The binder covered a surface of the bacterial protein Atr9 made almost entirely of loops, where exposed hydrophobic side chains lay among small and polar residues.

Target sequence: MVLARKTFKTGIDINYKAKIGYGLYIGHGGPLIINGSAIIGNNCNFSQFTTIGSLSNNAAIIEDNVYIGPQVCILENVRIGTGAMIGAGSIVTKNVEKNKVVVGNPAKAIKDVNIDVINNKWIKY

Starting minibinder, 72 residues: QSEEELKRMALANMERILRMAIRRSRERAARDPNLSPEAQREARDSIQEVIDYMRRYGGAAEADAVQALLDQ

The predicted pose of the binder on its target:
């Protein structure tokens, strides 16, 4: 009884109306809030304590092969391009171009994504 | 309920992120005397945008706490 209640308190809330592709990986524990209006592509990797537009019905569009680090805040009405990597603690208020590593507040591109990282985390299948 | 609990968790996440962002913004300004006014405005504007978002969706207390910190 008590264990079943604790599993319902993980904070992972993925509304099944959200359009989610194949291969989504979700890191360990902690809140991960994905609004039902979100569109999430294939082979994405999301970490804990991250919020994706969960306070409204205009959640972000996350394309394929996106990595999102822990404690990221992604506001509504943004598009995260294929292969982008979002550094831990970033505040994302604008679109992120494909294959960019962005960090900070506001999140800004600091370099192109390294192909070895992609091959080692979620594209190798 | 579960939905209300997750909203509170999302607001707590946002507050934590904003507190770190304010600290990092101040550290950056202290470290880089040539930091452009545009970069400083952008950093403050992004933090303010999230504060306003939190307030609109029932996080007035959290938004007020972060606003007070930002205005220091």
């Amino acid at each position: 009884m008590v264990l079943a209640r604790k599993t319902f308190k993980t904070g992972i809330d993925i509304n099944y109306k959200a359009k989610i592709g194949y291969g989504l990986y979700i890191g360990h524990g902690g809140p991960l809030i994905i609004n039902g209006s979100a569109i999430i592509g294939n082979n994405c990797n999301f970490s804990q304590f991250t919020t994706i537009g969960s306070l409204s019905n205009n959640a972000a569009i996350i394309e394929d092969n996106v990595y999102i680090g822990p404690q990221v805040c992604i506001l509504e009405n943004v598009r995260i391009g294929t292969g982008a990597m979002i550094g831990a603690g970033s505040i994302v208020t604008k679109n992120v171009e494909k294959n960019k590593v962005v960090v900070g507040n506001p999140a800004k591109a600091i370099k192109d994504v390294n192909i070895d990282v992609i091959n080692n985390k979620w594209i190798k299948y | 309920q579960s939905e209300e609990e997750l909203k509170r968790m999302a607001l707590a996440n946002m507050e934590r992120i904003l507190r770190m962002a304010i600290r990092r913004s101040r550290e950056r300004a202290a470290r880089d005397p040539n930091l452009s006014p545009e970069a400083q405005r952008e950093a403050r504007d992004s933090i303010q945008e999230v504060i306003d978002y939190m307030r609109r969706y029932g996080g007035a207390a959290e938004a007020d706490a972060v606003q007070a910190l930002l205005d220091q």

Two binder helices formed the interface. Helix 1 ran past target Asp13, Phe49 and Cys73, while helix 2 reached from target Pro106 to Leu55. All structures and mutation effects were inferred from a computational model of the interface, with nothing measured. Each round was compared with the baseline, the best design up to that point.

Round 1 made Ser46Thr/Glu49Ile in helix 2, where the serine had rested on target Pro106 and the glutamate on target Leu75 and Thr93. The pair was favored by the calculation and became the baseline. Binder Thr46 reached target Ile91 and Asn105 as well as Pro106, whereas binder Ile49 only grazed target Leu75. Threonine's extra methyl group may have improved the fit, although neither mutation was tried alone and contacts also shifted elsewhere.

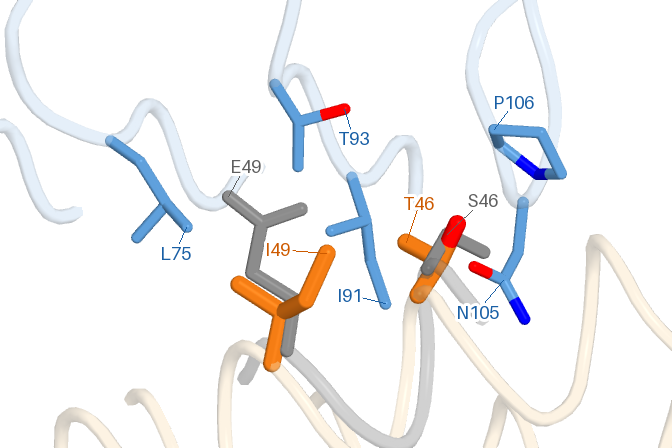
Ser46Thr/Glu49Ile near target Leu75, Ile91, Thr93, Asn105 and Pro106, with old side chains gray, new ones orange and target residues blue. Only one of the repeated predictions is pictured each time, with dashes for its possible hydrogen bonds; the text counts only contacts that most of the models share.

In round 2, Gln1Arg changed the binder's first residue, which had brushed target Asp13. The mutation was predicted to be harmless but offered no gain, so the baseline stood. Arginine found no lasting partner, as might be expected at a flexible chain end.

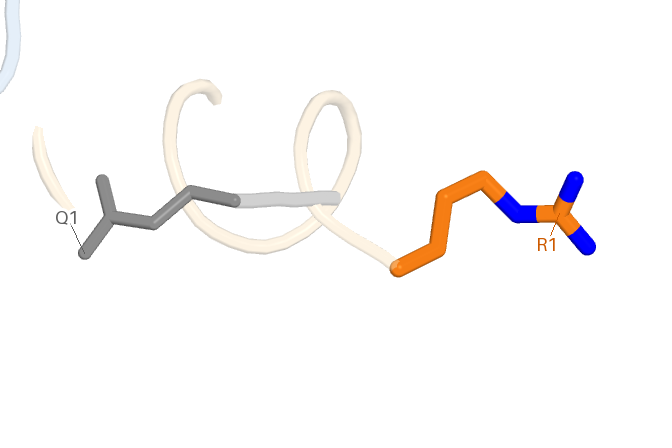
Gln1Arg, with the old binder laid onto the new pose and no target residue near enough to draw.

Round 3 tried Ile17Lys in helix 1, where isoleucine nestled among target Gln71, Val72, Cys73 and Ile91. The variant was expected to be a far weaker binder. The model could not place it reliably, probably because a charged group is costly to bury in such a nonpolar patch.

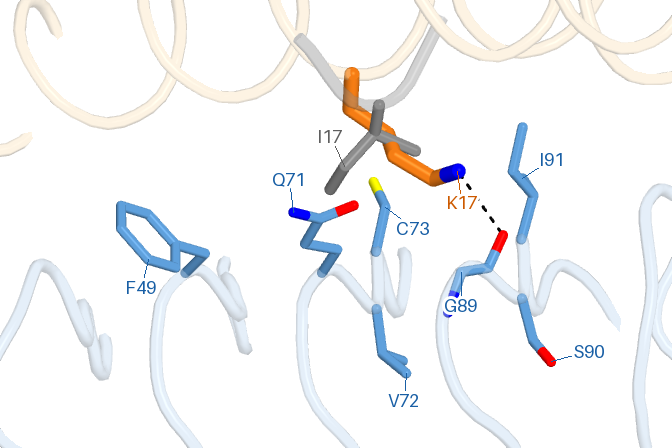
Ile17Lys beside target Gln71, Val72, Cys73 and Ile91.

Round 4 combined Asn13Gln/Thr46Ser. The asparagine had lain against target Phe49 and hydrogen-bonded to Thr51, and the threonine had met target Ile91, Asn105 and Pro106. The calculation strongly disfavored the pair, and no dependable binding arrangement emerged. Because the starting design had docked with serine at position 46, suspicion fell partly on glutamine, which may have been too long for the hydrogen bond.

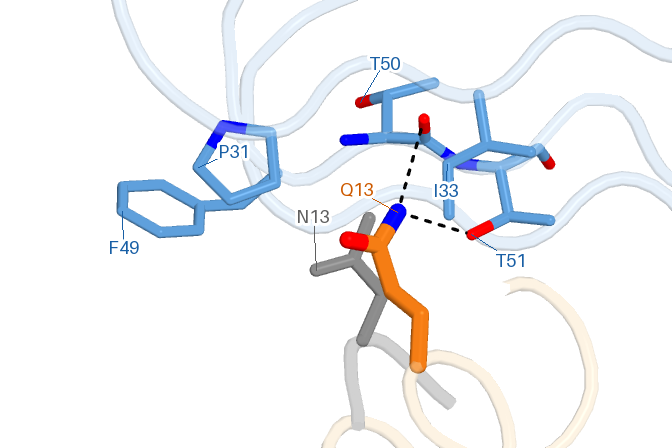
Asn13Gln near target Ile33, Phe49 and Thr51.

Thr46Asn/Tyr53Glu followed in round 5. The threonine sat by target Ile91, Asn105 and Pro106, while the tyrosine covered target Gly53, Ser54, Leu55 and Leu75 and hydrogen-bonded to the Ser54 backbone. Together the mutations were predicted to be very harmful. The binder's position became uncertain, plausibly because both sites had traded nonpolar surface for groups that prefer water.

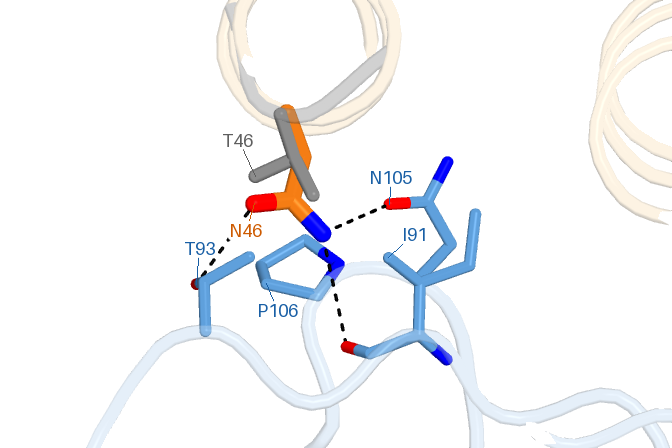
Thr46Asn with target Ile91, Thr93, Asn105 and Pro106.

Round 6 introduced Arg16Lys/Ala21Gln in helix 1, where arginine had leaned on target Phe49 and alanine on target Asn105. The pair was predicted to weaken binding. Lysine scarcely reached Phe49, although glutamine touched target Ile91 and Asn105 and hydrogen-bonded to the Gly89 backbone. Losing arginine's contact with the ring, or stripping water from glutamine, may have outweighed those gains.

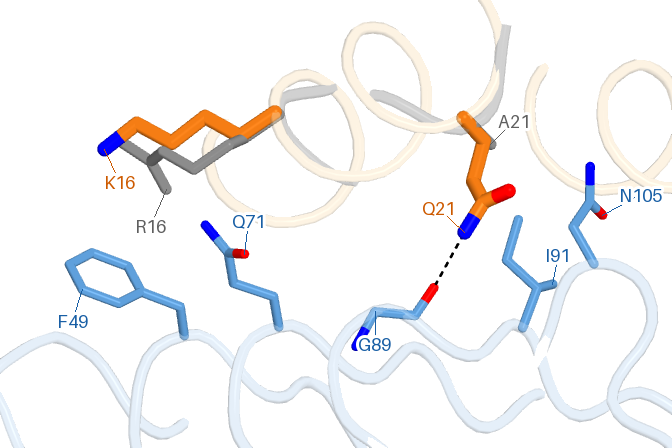
Arg16Lys/Ala21Gln among target Phe49, Gly89, Ile91 and Asn105.

In round 7, Ala10Pro/Arg56His replaced a helix 1 alanine touching target Ile33 and a helix 2 arginine touching target Leu55. This was heavily disfavored by the calculation, which gave no trustworthy complex. Proline lacks the backbone hydrogen that a helix needs, making it the likelier culprit, but histidine may have contributed.

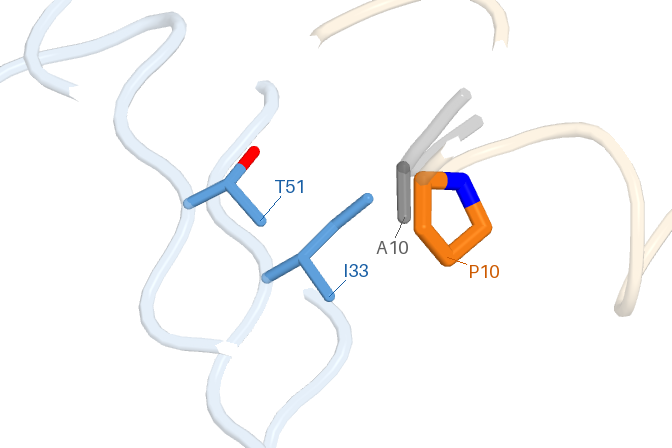
Ala10Pro next to target Ile33 and Thr51.

Round 8 tested Ile17Glu at the helix 1 site facing target Gln71, Val72, Cys73 and Ile91. The result was expected to be a weaker binder. Glutamate kept only Gln71, the polar member of that group. New contacts elsewhere, including a hydrogen bond from binder Arg24 to target Gln71, apparently could not repay the lost hydrophobic packing.

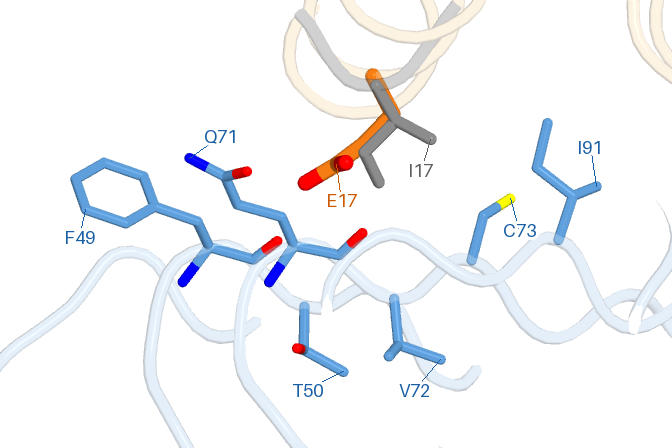
Ile17Glu facing target Gln71, Val72, Cys73 and Ile91.

Round 9 made Tyr53Phe, removing the hydroxyl from the helix 2 residue that lay over target Gly53, Ser54, Leu55 and Leu75 and hydrogen-bonded to the Ser54 backbone. The mutation was predicted to strengthen binding and joined the baseline. Phenylalanine gave up the hydrogen bond but kept those neighbors and added target Glu76. The ring therefore seemed to be what mattered, since a partly buried hydroxyl can cost more in lost hydration than its bond returns.

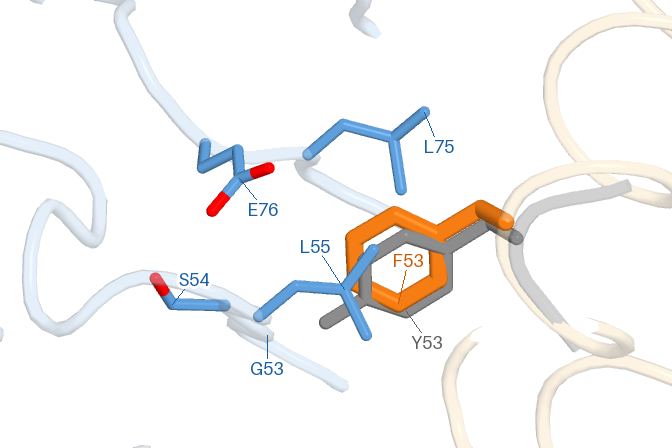
Tyr53Phe over target Gly53, Ser54, Leu55, Leu75 and Glu76.

Round 10 paired Glu42Ala/Phe53His in helix 2. The glutamate had rested on target Pro106 and formed a salt bridge with Lys108, and the phenylalanine had occupied the patch around target Leu55 and Leu75. The combination was predicted to weaken binding greatly, and no reliable placement was found. The missing charge pair, the smaller and more polar ring, or both could have been responsible.

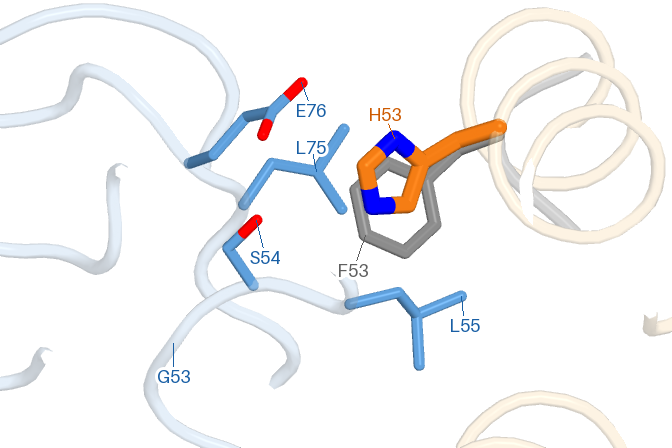
Phe53His beside target Ser54, Leu55, Leu75 and Glu76.

In round 11, Ile17Phe put an aromatic ring where isoleucine had contacted target Gln71, Val72, Cys73 and Ile91. It was predicted to be very harmful. The ring kept all those partners except Val72, but binder Met9 lost target Ile33 and binder Phe53 lost target Leu75. Its bulk probably nudged both helices, suggesting that this site selected for shape as well as hydrophobicity.

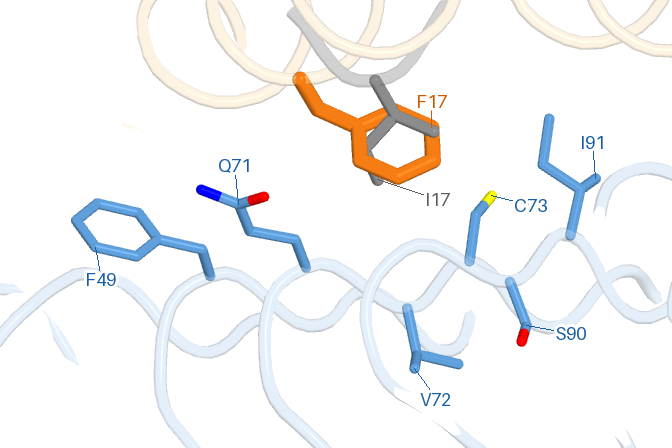
Ile17Phe among target Gln71, Val72, Cys73 and Ile91.

Met20Gly, in round 12, removed a helix 1 side chain that had lain against target Gln71. The calculation was essentially indifferent, and the baseline kept methionine. Glycine made no persistent contact, so the original one appeared to contribute little.

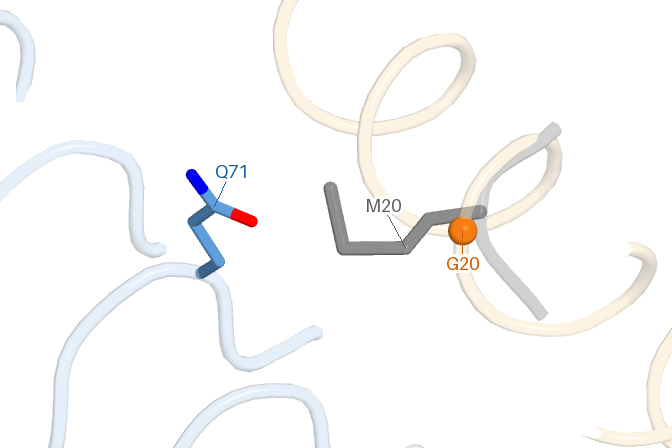
Met20Gly next to target Gln71.

Round 13 tried Phe53His/Tyr57Leu. Both helix 2 rings had touched target Leu55, with the phenylalanine also spanning target Gly53, Ser54, Leu75 and Glu76. A much weaker binder was expected from this pair, and the model could not settle on a complex. Reduced aromatic cover around Leu55 was a plausible cause, though the two effects could not be separated.

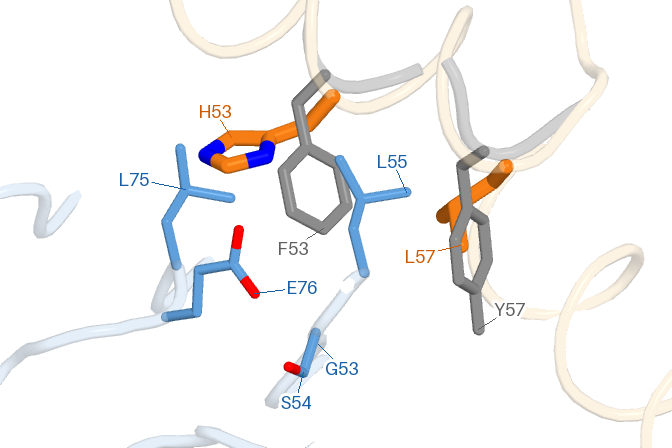
Phe53His/Tyr57Leu laid onto the earlier design's pose, near target Ser54, Leu55 and Leu75.

Round 14 made Glu42Trp at the residue that touched target Pro106 and paired with the charge of Lys108. The mutation was strongly disfavored by the calculation, leaving the binding geometry unresolved. Tryptophan could not form the salt bridge, and its large ring may also have crowded the target loop.

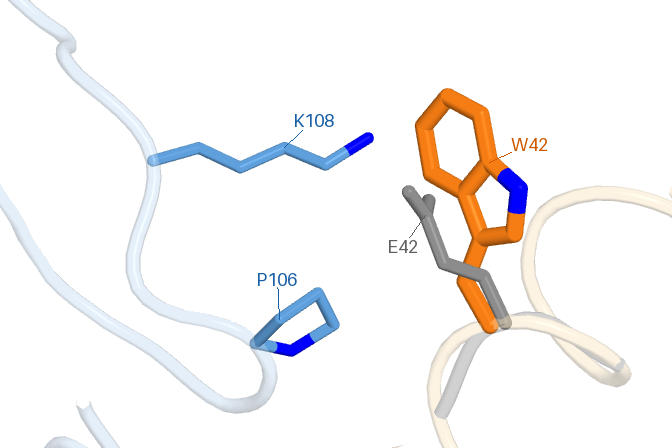
Glu42Trp laid onto the earlier design's pose, by target Pro106 and Lys108.

In round 15, Met9Phe altered a helix 1 residue lying against target Asp13 and Ile33. It was predicted to be harmful. Phenylalanine retained only Ile33, perhaps because a rigid ring followed this surface less well than a flexible chain.

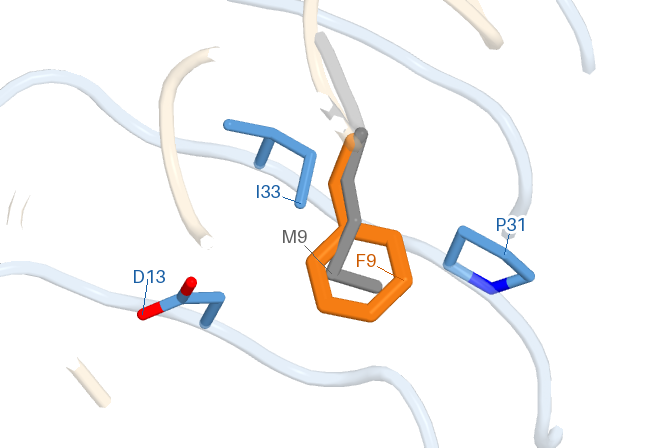
Met9Phe with target Asp13, Pro31 and Ile33.

Round 16 brought Leu18Lys/Phe53Met. The helix 1 leucine had only skimmed target Ile91, whereas the phenylalanine had covered the patch around target Leu55 and Leu75. The pair was predicted to weaken binding severely, and the binder had no well-defined placement. Methionine may have been a poor substitute for a flat ring, or lysine may have disturbed the binder's own packing.

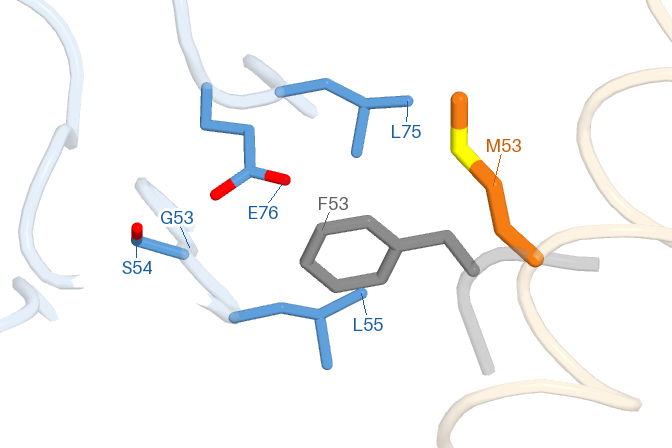
Phe53Met laid onto the earlier design's pose, over target Ser54, Leu55 and Leu75.

Round 17 tested Asn13Thr in helix 1, where asparagine met target Phe49 and hydrogen-bonded to Thr51. The calculation disfavored it. The new side chain still touched Phe49 but lost the hydrogen bond, probably for lack of reach. With the less clear-cut glutamine result, this suggested that asparagine's length suited the site.

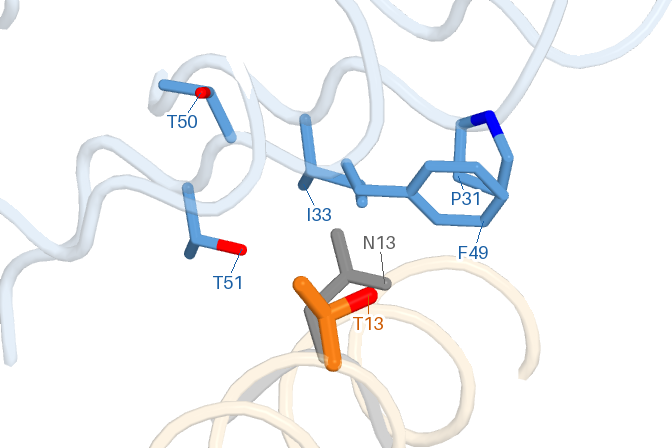
Asn13Thr beside target Phe49, Thr50 and Thr51.

Round 18 combined Ala10Thr/Ile47Val. The alanine had sat against target Ile33, and the helix 2 isoleucine had lightly touched target Asn105. The pair was predicted to be helpful and became the baseline. Both new residues made only glancing contacts, threonine with target Ile33 and Thr51 and valine with Asn105, which did not explain the gain. A subtle resettling was possible, since binder Leu6 now met target Ile33 and binder Ala21 met target Asn105.

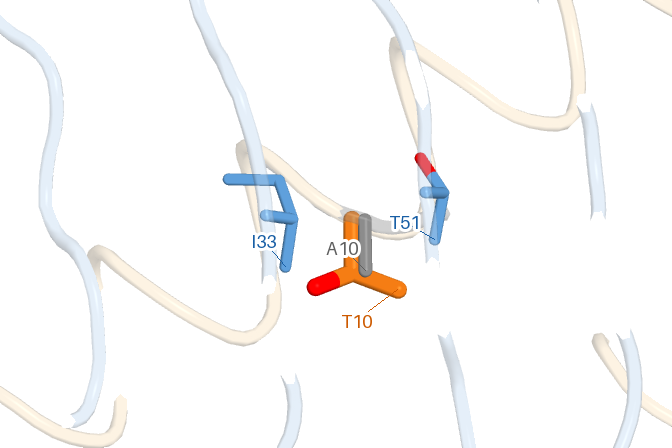
Ala10Thr near target Ile33 and Thr51.

The best design overall carried Ala10Thr/Ser46Thr/Ile47Val/Glu49Ile/Tyr53Phe. Its interface was modelled with confidence, and it was expected to be a far stronger binder than the start.

Final sequence: QSEEELKRMTLANMERILRMAIRRSRERAARDPNLSPEAQREARDTVQIVIDFMRRYGGAAEADAVQALLDQ

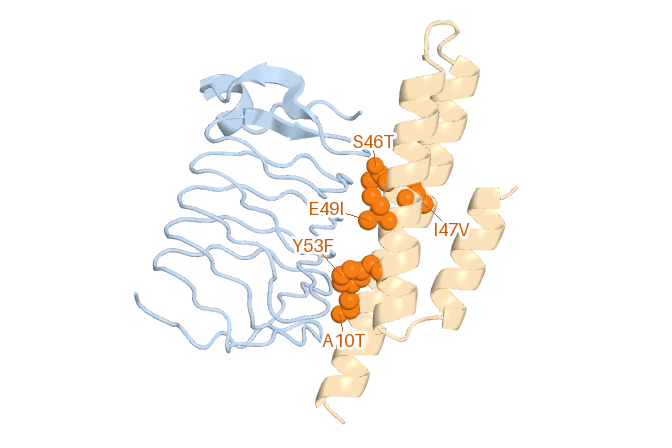
The whole final complex, with the target pale blue, the binder pale orange and side chains that differ from the start as orange spheres.

On binder helix 1, the predictions favored a compact, branched hydrophobic residue, Ile17, against target Val72, Cys73 and Ile91, together with an amide, Asn13, that could reach target Thr51. Flexible Met9 was preferred to a ring. On helix 2, they favored a nonpolar aromatic, Phe53, over target Leu55 and Leu75, and an acidic Glu42 beside target Lys108. Small, branched Thr46 appeared to suit target Ile91 and Pro106, though that evidence came only from paired mutations. Binder positions 1 and 20 tolerated the changes tried.

The predictions argued against charge or aromatic bulk at binder position 17, losing the hydrogen bond at 13, and a large neutral residue at 42. Less directly, paired mutations warned against proline within helix 1 and against polar or nonaromatic replacements at 53.